Mutating an antibody Fv against a DUF2147 domain-containing protein

The target is a DUF2147 domain-containing protein from Candidatus Yanofskybacteria: MKKEYFLKCWVGPGMFPDERSICFKDKDGNDISGFVWAGAVDEENGLVRVDICNETLDVFLVTNGGWELFMSRRVWVPKDAIVIKNKEK

The starting Fv, with each chain numbered sequentially: VH: EVQLVESGGGLVKPGGSLRLSCAASGFTFSDYWMSWVRQTPEKRLEWVATINDYRGNTYFPDSVQGRFTISRDNAKNSLYLQMNSLRAEDTAVYYCARGESLSYIRGIKSWGQGTTVTVSS VL: DIVMTQTPLSLSVTPGQPASISCKSSQSLLLFFGKSLLNWYLQKPGQSPQLLIYLGSNRASGVPDRFSGSGSGTDFTLKISRVEAEDVGVYYCLQLYKSPLTFGGGTKVEIK

In silico complex, binder last:
């Protein structure tokens, strides 16, 4: 079973057809926004696929590997902002 | 210091082809989306092409779609614009442009000095 | 396509006096939390454009605080509180909301 991690976010339109804009809160409540690959976004449920780079007791350090928003920075988010799904097969 | 130097401009007849180059330095080239923007003789600015940093996805306005190709060589810190089927309305100064790390300023922050393309009989 | 309309076409200003430039979009550029995807650029004579303002109201690094951007949605204003000789050039707005990326037609600022 491979785990997949998703960050709860607001989803908006992308500047280009193959991207979407997202917005979410970091661990301190600051607004973080940017563009991500449309294929990484579950628009219906307000989720974006992320990778976990590090963690503490209360927070995850996340990135959205392979797309611009997270290529040059990583963001600490509350653990309750993350949805974990087990990938079947 | 960020530097972007365009080259390859010149005089070309309608229907002809031209390849522009942009040499980049002063930053990690492979981390940035890159764009071409042109300025017409009437001083209007027009977006021409963007290439991303991840998989090299490319984006064009309808006016050049199918005629222009944007590419990059990350090992040589170079951006290219291949222009085919050139028309008189493609006459402009062509600028190479780099975005910022913030996604809202992608591909349009640091500008080169431009190279002039003239399409005339 | 999103049409960006700048007014005035040109502006002649006495040194030390304020200047105001309008940019209007054919549709809203508003995204999240009051952010509008609009940038302002200055092209000084003989130079390439340089970024002044991003996201409607944020000054780019190194830009003097006499430059300010305001507005939201469809109506945007660039203000120069006291025009100096070095502020001469053509000012452009750019929308980054939806491809194709489109510029305003430009506003030329001159010293009288």

Every structure and outcome we discuss is a computational prediction, and nothing has been measured.

Trial 1. We change heavy-chain tyrosine 59 to isoleucine, heavy-chain serine 103 to asparagine and light-chain phenylalanine 33 to lysine. The variant ranks far lower than its parent, the starting design. In the parent, Tyr59 rests against target Phe16 and hydrogen-bonds to target Asp18, Ser103 meets target Gly34, and Phe33 covers target Cys23 and Asp31. Isoleucine cannot make that hydrogen bond, but the variant has no reliable placement, so we cannot assign blame.

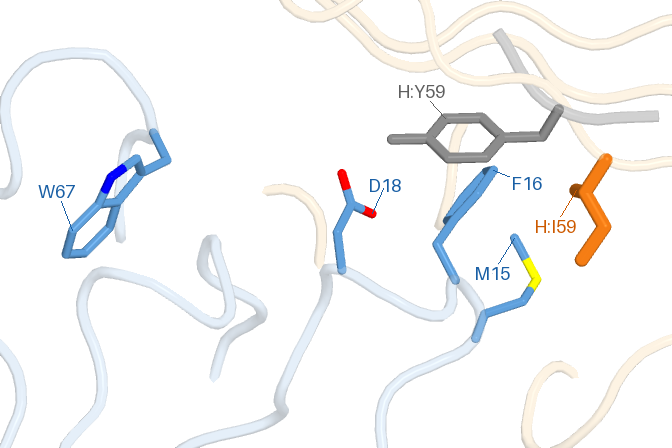
Heavy-chain tyrosine 59 to isoleucine near target Met15, Phe16, Asp18 and Trp67, with the old side chain gray, the new one orange and the target blue. Here and below, any dashes link polar atoms that lie close in one sampled model; the discussion ignores those that don't recur across predictions.

Trial 2. Light-chain alanine 60 to leucine, in CDR-L2, leaves the ranking about level. Neither side chain keeps contact with the target, and we keep the parent.

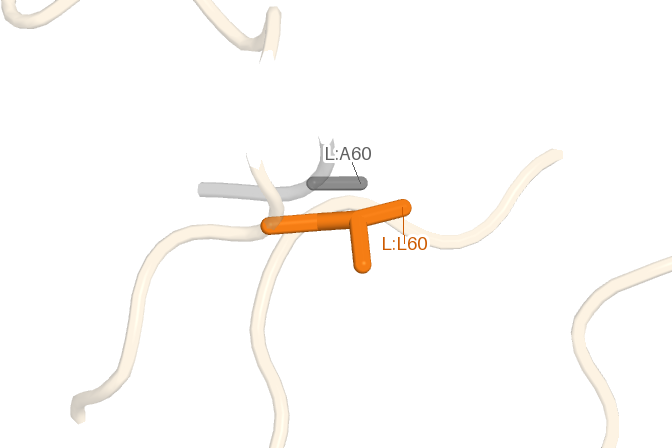
Light-chain alanine 60 to leucine, with no target residue near enough to draw.

Trial 3. Next come heavy-chain tyrosine 59 to lysine, heavy-chain serine 103 to valine and light-chain leucine 96 to histidine. This design ranks far lower. It removes the ring beside target Phe16, puts a branched side chain by target Gly34, and makes a hydrophobic partner of target Met15 polar. Any of these could hurt, and the complex is too uncertain to say which does.

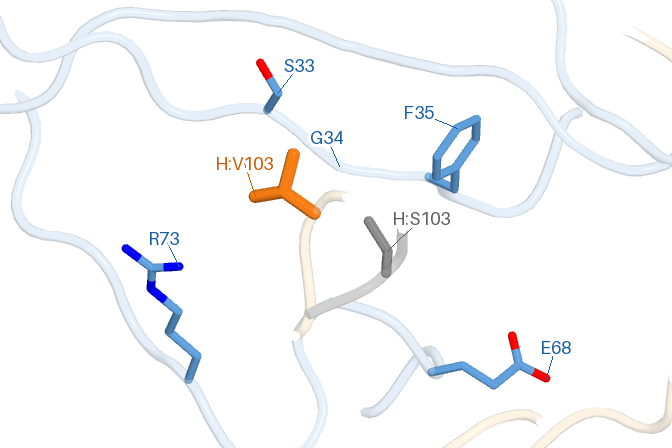
Heavy-chain serine 103 to valine near target Ser33, Gly34, Phe35, Glu68 and Arg73.

Trial 4. With heavy-chain tyrosine 59 to serine, light-chain leucine 31 to threonine and light-chain phenylalanine 33 to tyrosine, the design ranks far lower. Leu31 and Phe33 lie on the target strand bearing Ser21 and Cys23 in the parent; the variant finds no dependable position. All three steep drops replace Tyr59, which makes it a suspect, though it never changes alone.

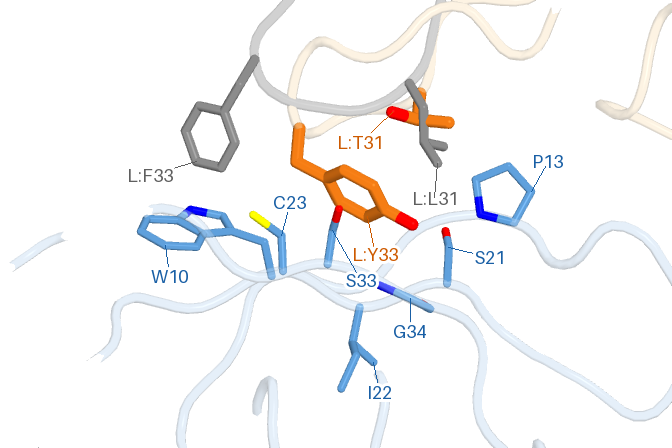
Light-chain phenylalanine 33 to tyrosine and leucine 31 to threonine, laid onto the parent's pose near target Trp10, Ser21 and Cys23.

Trial 5. We combine heavy-chain tryptophan 33 to tyrosine, heavy-chain glycine 99 to phenylalanine and light-chain leucine 37 to glutamine. The result ranks higher and becomes the parent. Tyr33 keeps target Phe16 but gives up the tryptophan's contacts with target Trp67 and Glu68. Phe99 reaches target Met15 and Phe16, which glycine did not, and heavy-chain Thr50 also meets Phe16. Gln37 loses a faint touch on target Phe35. Fuller burial of the two hydrophobic loop residues is a plausible explanation, although no mutation is isolated.

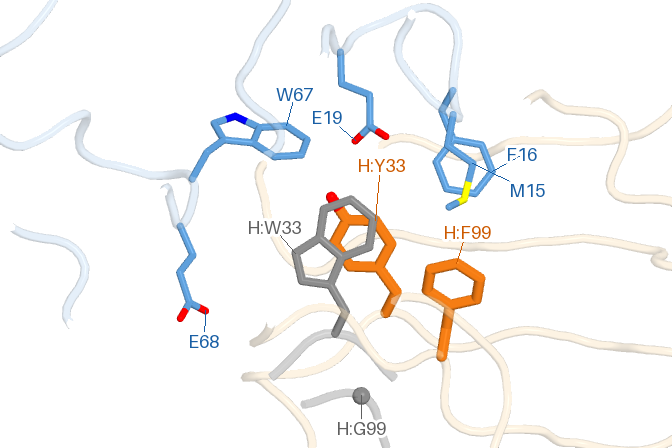
Heavy-chain tryptophan 33 to tyrosine and glycine 99 to phenylalanine near target Met15, Phe16, Trp67 and Glu68.

Trial 6. In the light chain, we change phenylalanine 32 to tyrosine, phenylalanine 33 to tryptophan and serine 99 to tyrosine. The variant ranks lower. Phe32 spans target Trp10 to Gly12 and Ser21 to Cys23, whereas Tyr32 holds only Trp10. The pose shifts, with Trp33 taking over the second stretch. Tyr99 keeps the backbone-to-backbone bond with target Met15 but loses serine's additional hydrogen bond. The larger rings may fit these surfaces poorly.

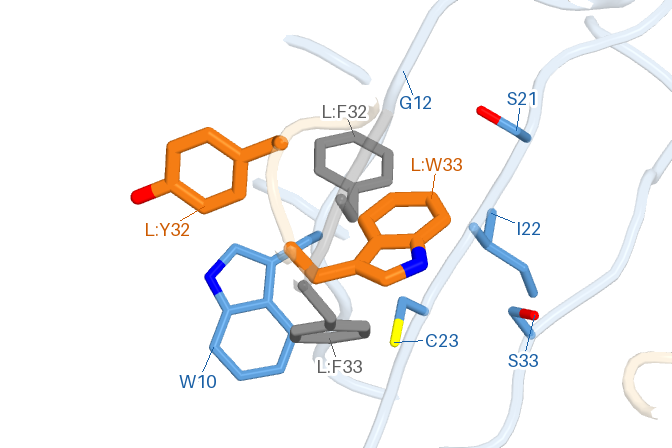
Light-chain phenylalanine 33 to tryptophan and phenylalanine 32 to tyrosine near target Trp10, Ser21 and Cys23, with the old binder laid onto the new pose.

Trial 7. Heavy-chain asparagine 57 to threonine, heavy-chain tyrosine 59 to leucine and light-chain serine 99 to threonine together rank lower. Both heavy-chain replacements touch target Phe16 but lose their hydrogen bonds to target Asp18. Thr99 touches target Met15 without bonding to its backbone, and the binder shifts. Nonpolar contact seems a poor substitute for these polar anchors.

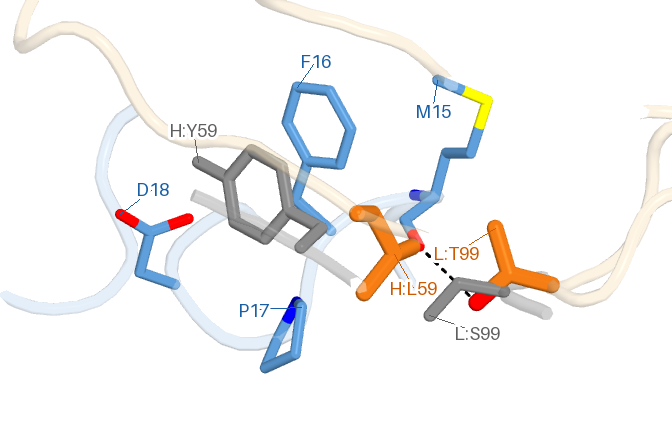
Heavy-chain tyrosine 59 to leucine and light-chain serine 99 to threonine near target Met15, Phe16, Pro17 and Asp18.

Trial 8. Now we take heavy-chain tyrosine 33 to phenylalanine, heavy-chain tyrosine 54 to aspartate and light-chain phenylalanine 32 to alanine. The design ranks lower. Heavy-chain Phe33 no longer holds target Phe16, Asp54 leaves target Gly66 and Trp67, and Ala32 retains only target Trp10. The lost packing probably matters, but we cannot divide the cost among the sites.

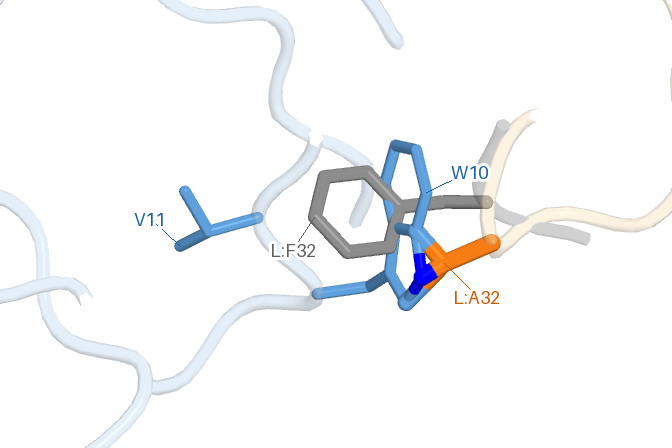
Light-chain phenylalanine 32 to alanine near target Trp10 and Val11, with the old binder laid onto the new pose.

Trial 9. Heavy-chain tyrosine 104 to glutamine ranks about even with the parent, which stays. In this background, neither version of the CDR-H3 residue has a lasting target contact. Heavy-chain Tyr54 lets go of target Gly66 at no evident cost.

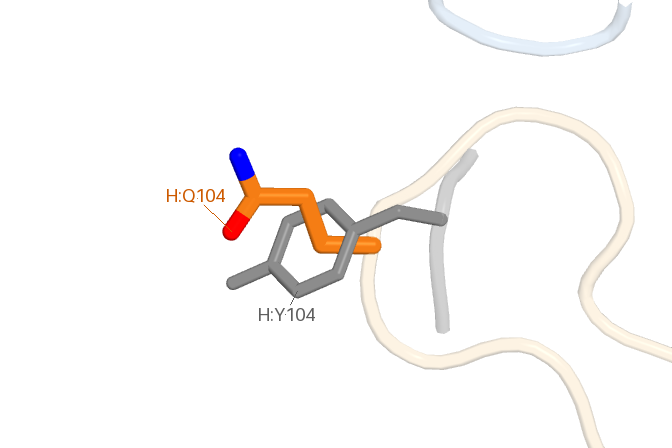
Heavy-chain tyrosine 104 to glutamine, with no target residue within drawing range.

Trial 10. We try heavy-chain tyrosine 33 to serine, heavy-chain tyrosine 54 to phenylalanine and light-chain leucine 31 to proline, and the variant ranks lower. Pro31 loses target Pro13 and Ser21, and Phe54 trades target Trp67 for Gly65. As the pose moves, heavy-chain Ser33, Thr50 and Phe99 are all out of contact with target Phe16, suggesting that its pocket has loosened.

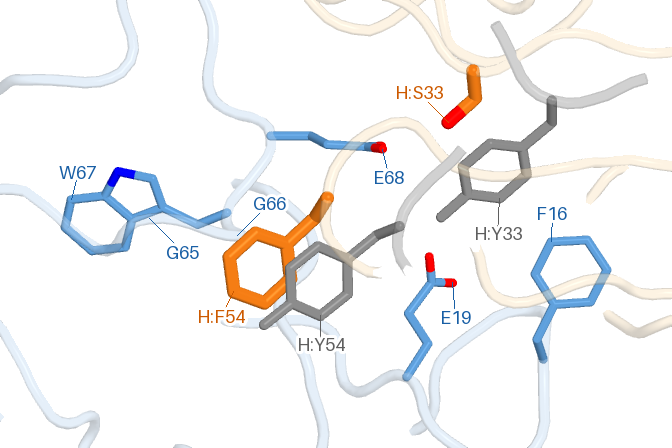
Heavy-chain tyrosine 54 to phenylalanine and tyrosine 33 to serine near target Phe16, Gly65, Gly66 and Trp67.

Trial 11. Heavy-chain tyrosine 54 to tryptophan brings no real change in rank, so the parent stands. The larger ring leaves target Gly66 and Trp67 for target Trp37, apparently an even exchange.

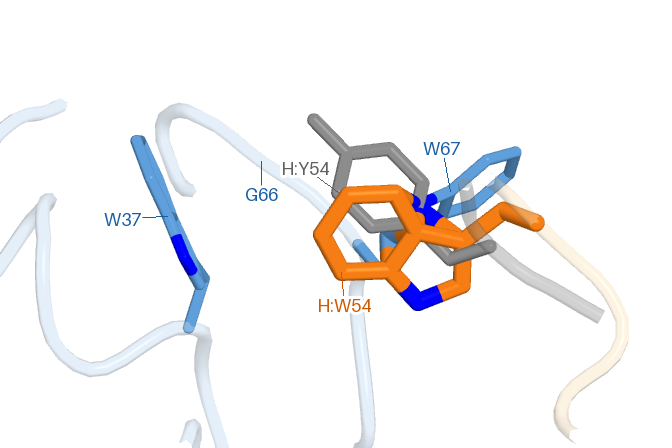
Heavy-chain tyrosine 54 to tryptophan near target Trp37, Gly66 and Trp67.

Trial 12. Light-chain leucine 101 to tyrosine ranks lower. Leucine sits against target Met15; tyrosine keeps that contact, bonds to the Met15 backbone and reaches target Phe16. However, heavy-chain Phe99 loses Phe16, and heavy-chain Tyr54 loses target Gly66. We can infer that the new ring crowds an occupied pocket, so its extra contacts do not pay off.

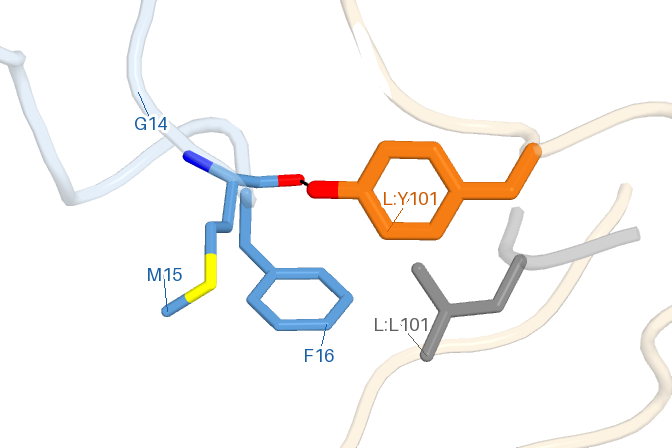
Light-chain leucine 101 to tyrosine near target Gly14, Met15 and Phe16.

Trial 13. We put together heavy-chain tyrosine 104 to glutamine, heavy-chain glycine 107 to valine and light-chain alanine 60 to leucine. This ranks higher, giving us a new parent. Gln104 now hydrogen-bonds to the backbone of target Asp31 and Ser33 and leans on target Ile32; an amide suits such exposed backbone because it both donates and accepts. Heavy-chain Arg106 adds a salt bridge to target Glu68, and light-chain Lys35 bonds to target Ser33. Val107 and Leu60 make no lasting contact. Since Gln104 and Leu60 each changed little alone, valine may be shaping CDR-H3, but it is untested by itself.

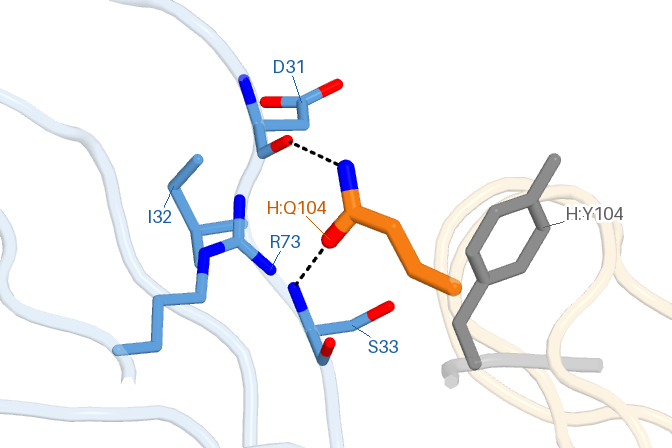
Heavy-chain tyrosine 104 to glutamine near target Asp31, Ile32, Ser33 and Arg73.

Trial 14. After heavy-chain aspartate 53 to tyrosine, the rank is about the same. The ring reaches target Met71, where aspartate had no steady partner, but the contact brings no clear benefit and we leave the mutation behind.

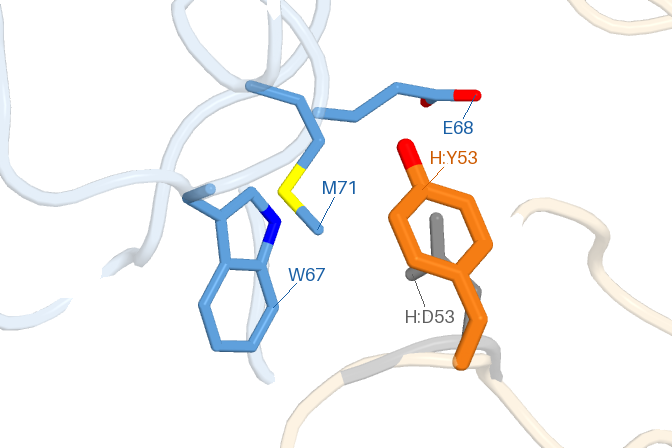
Heavy-chain aspartate 53 to tyrosine near target Trp67, Glu68 and Met71.

Trial 15. Heavy-chain isoleucine 105 to phenylalanine ranks higher and is carried forward. Either side chain only grazes target Ser33, so direct contact does not explain the gain. In the light chain, Phe33 picks up target Ser33 as Lys35 releases it, and Ser99 regains its additional bond to the target Met15 backbone. The effect may therefore come through neighboring loops.

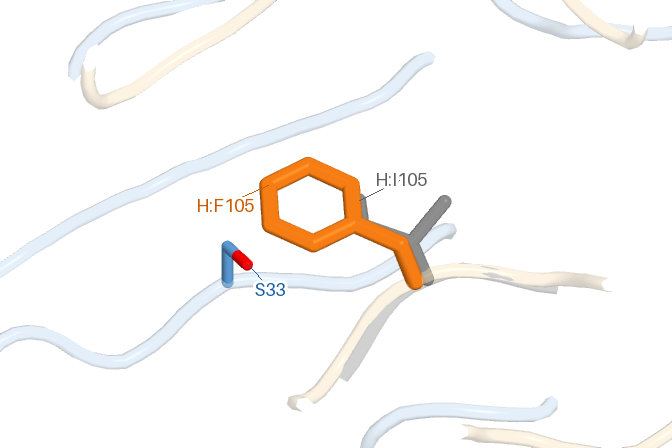
Heavy-chain isoleucine 105 to phenylalanine beside target Ser33.

Trial 16. With light-chain phenylalanine 32 to leucine, the design ranks lower. Leucine keeps target Val11 and Gly12 but loses Trp10 and the stretch from Ser21 to Cys23. Light-chain Ser99 also drops its additional bond. Hydrophobicity alone seems insufficient here: of the residues tried, only phenylalanine spans both strands.

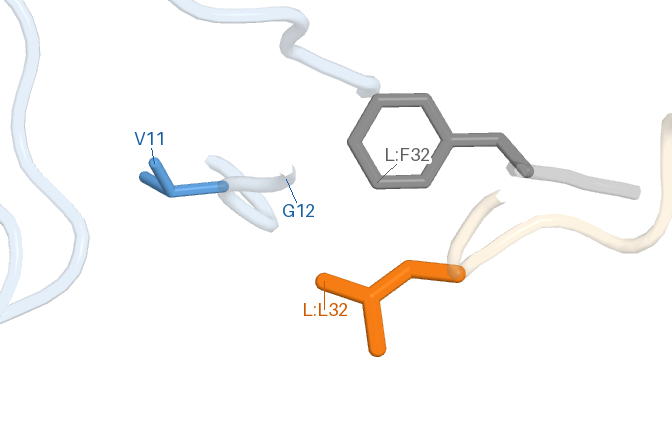
Light-chain phenylalanine 32 to leucine near target Val11 and Gly12, with the old binder laid onto the new pose.

Trial 17. Heavy-chain threonine 50 to serine ranks about level, and the parent remains. Both residues touch target Phe16, so the methyl group appears dispensable.

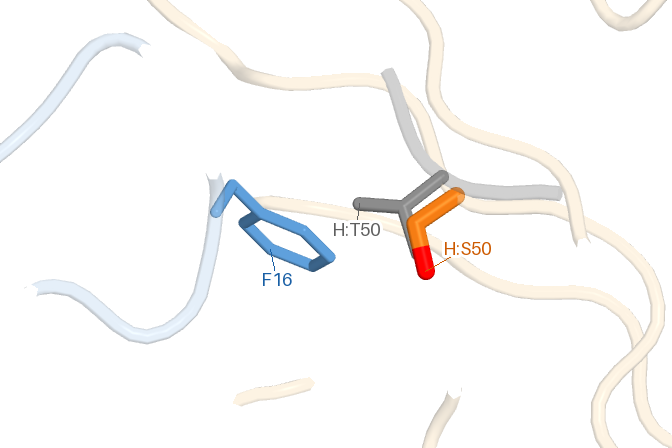
Heavy-chain threonine 50 to serine beside target Phe16.

The best design is the one from trial 15. It carries heavy-chain Tyr33, Phe99, Gln104, Phe105 and Val107, with light-chain Gln37 and Leu60. It ranks far higher than the start, and its predicted interface is moderately confident.

Its sequence is: VH: EVQLVESGGGLVKPGGSLRLSCAASGFTFSDYYMSWVRQTPEKRLEWVATINDYRGNTYFPDSVQGRFTISRDNAKNSLYLQMNSLRAEDTAVYYCARFESLSQFRVIKSWGQGTTVTVSS VL: DIVMTQTPLSLSVTPGQPASISCKSSQSLLLFFGKSQLNWYLQKPGQSPQLLIYLGSNRLSGVPDRFSGSGSGTDFTLKISRVEAEDVGVYYCLQLYKSPLTFGGGTKVEIK

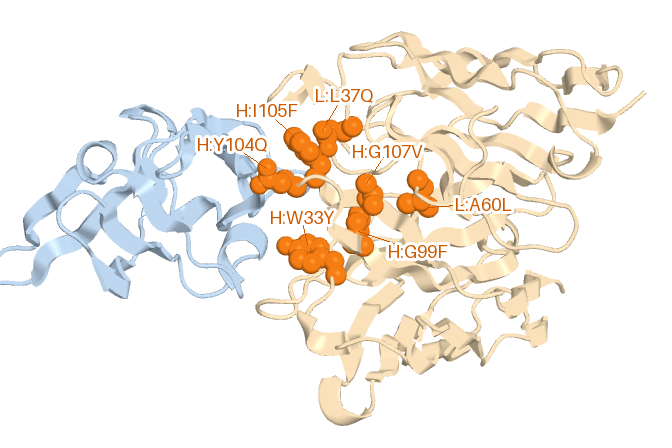
The final complex, with the target pale blue, the binder pale orange and side chains that differ from the start as orange spheres.

So what does this target want? The predictions favor a close hydrophobic pocket for target Met15 and Phe16, built from heavy-chain Tyr33, Trp47, Tyr59 and Phe99 and light-chain Leu96 and Leu101, with a small residue at heavy-chain 50. They favor phenylalanine at light-chain 32 across the target's strands, flanked by Leu31 and Phe33.

Around that core, the preferred designs have polar anchors: heavy-chain Asn57 and Tyr59 for target Asp18, light-chain Ser99 for the target Met15 backbone, heavy-chain Gln104 for the backbone of target Asp31 and Ser33, and positively charged heavy-chain Arg106 for target Glu19 and Glu68. Heavy-chain Phe105 appears to help indirectly. The predictions argue against shrinking light-chain Phe32 or putting tyrosine at light-chain 101 and, less directly, against replacing heavy-chain Tyr59 or trading the polar anchors for nonpolar contact.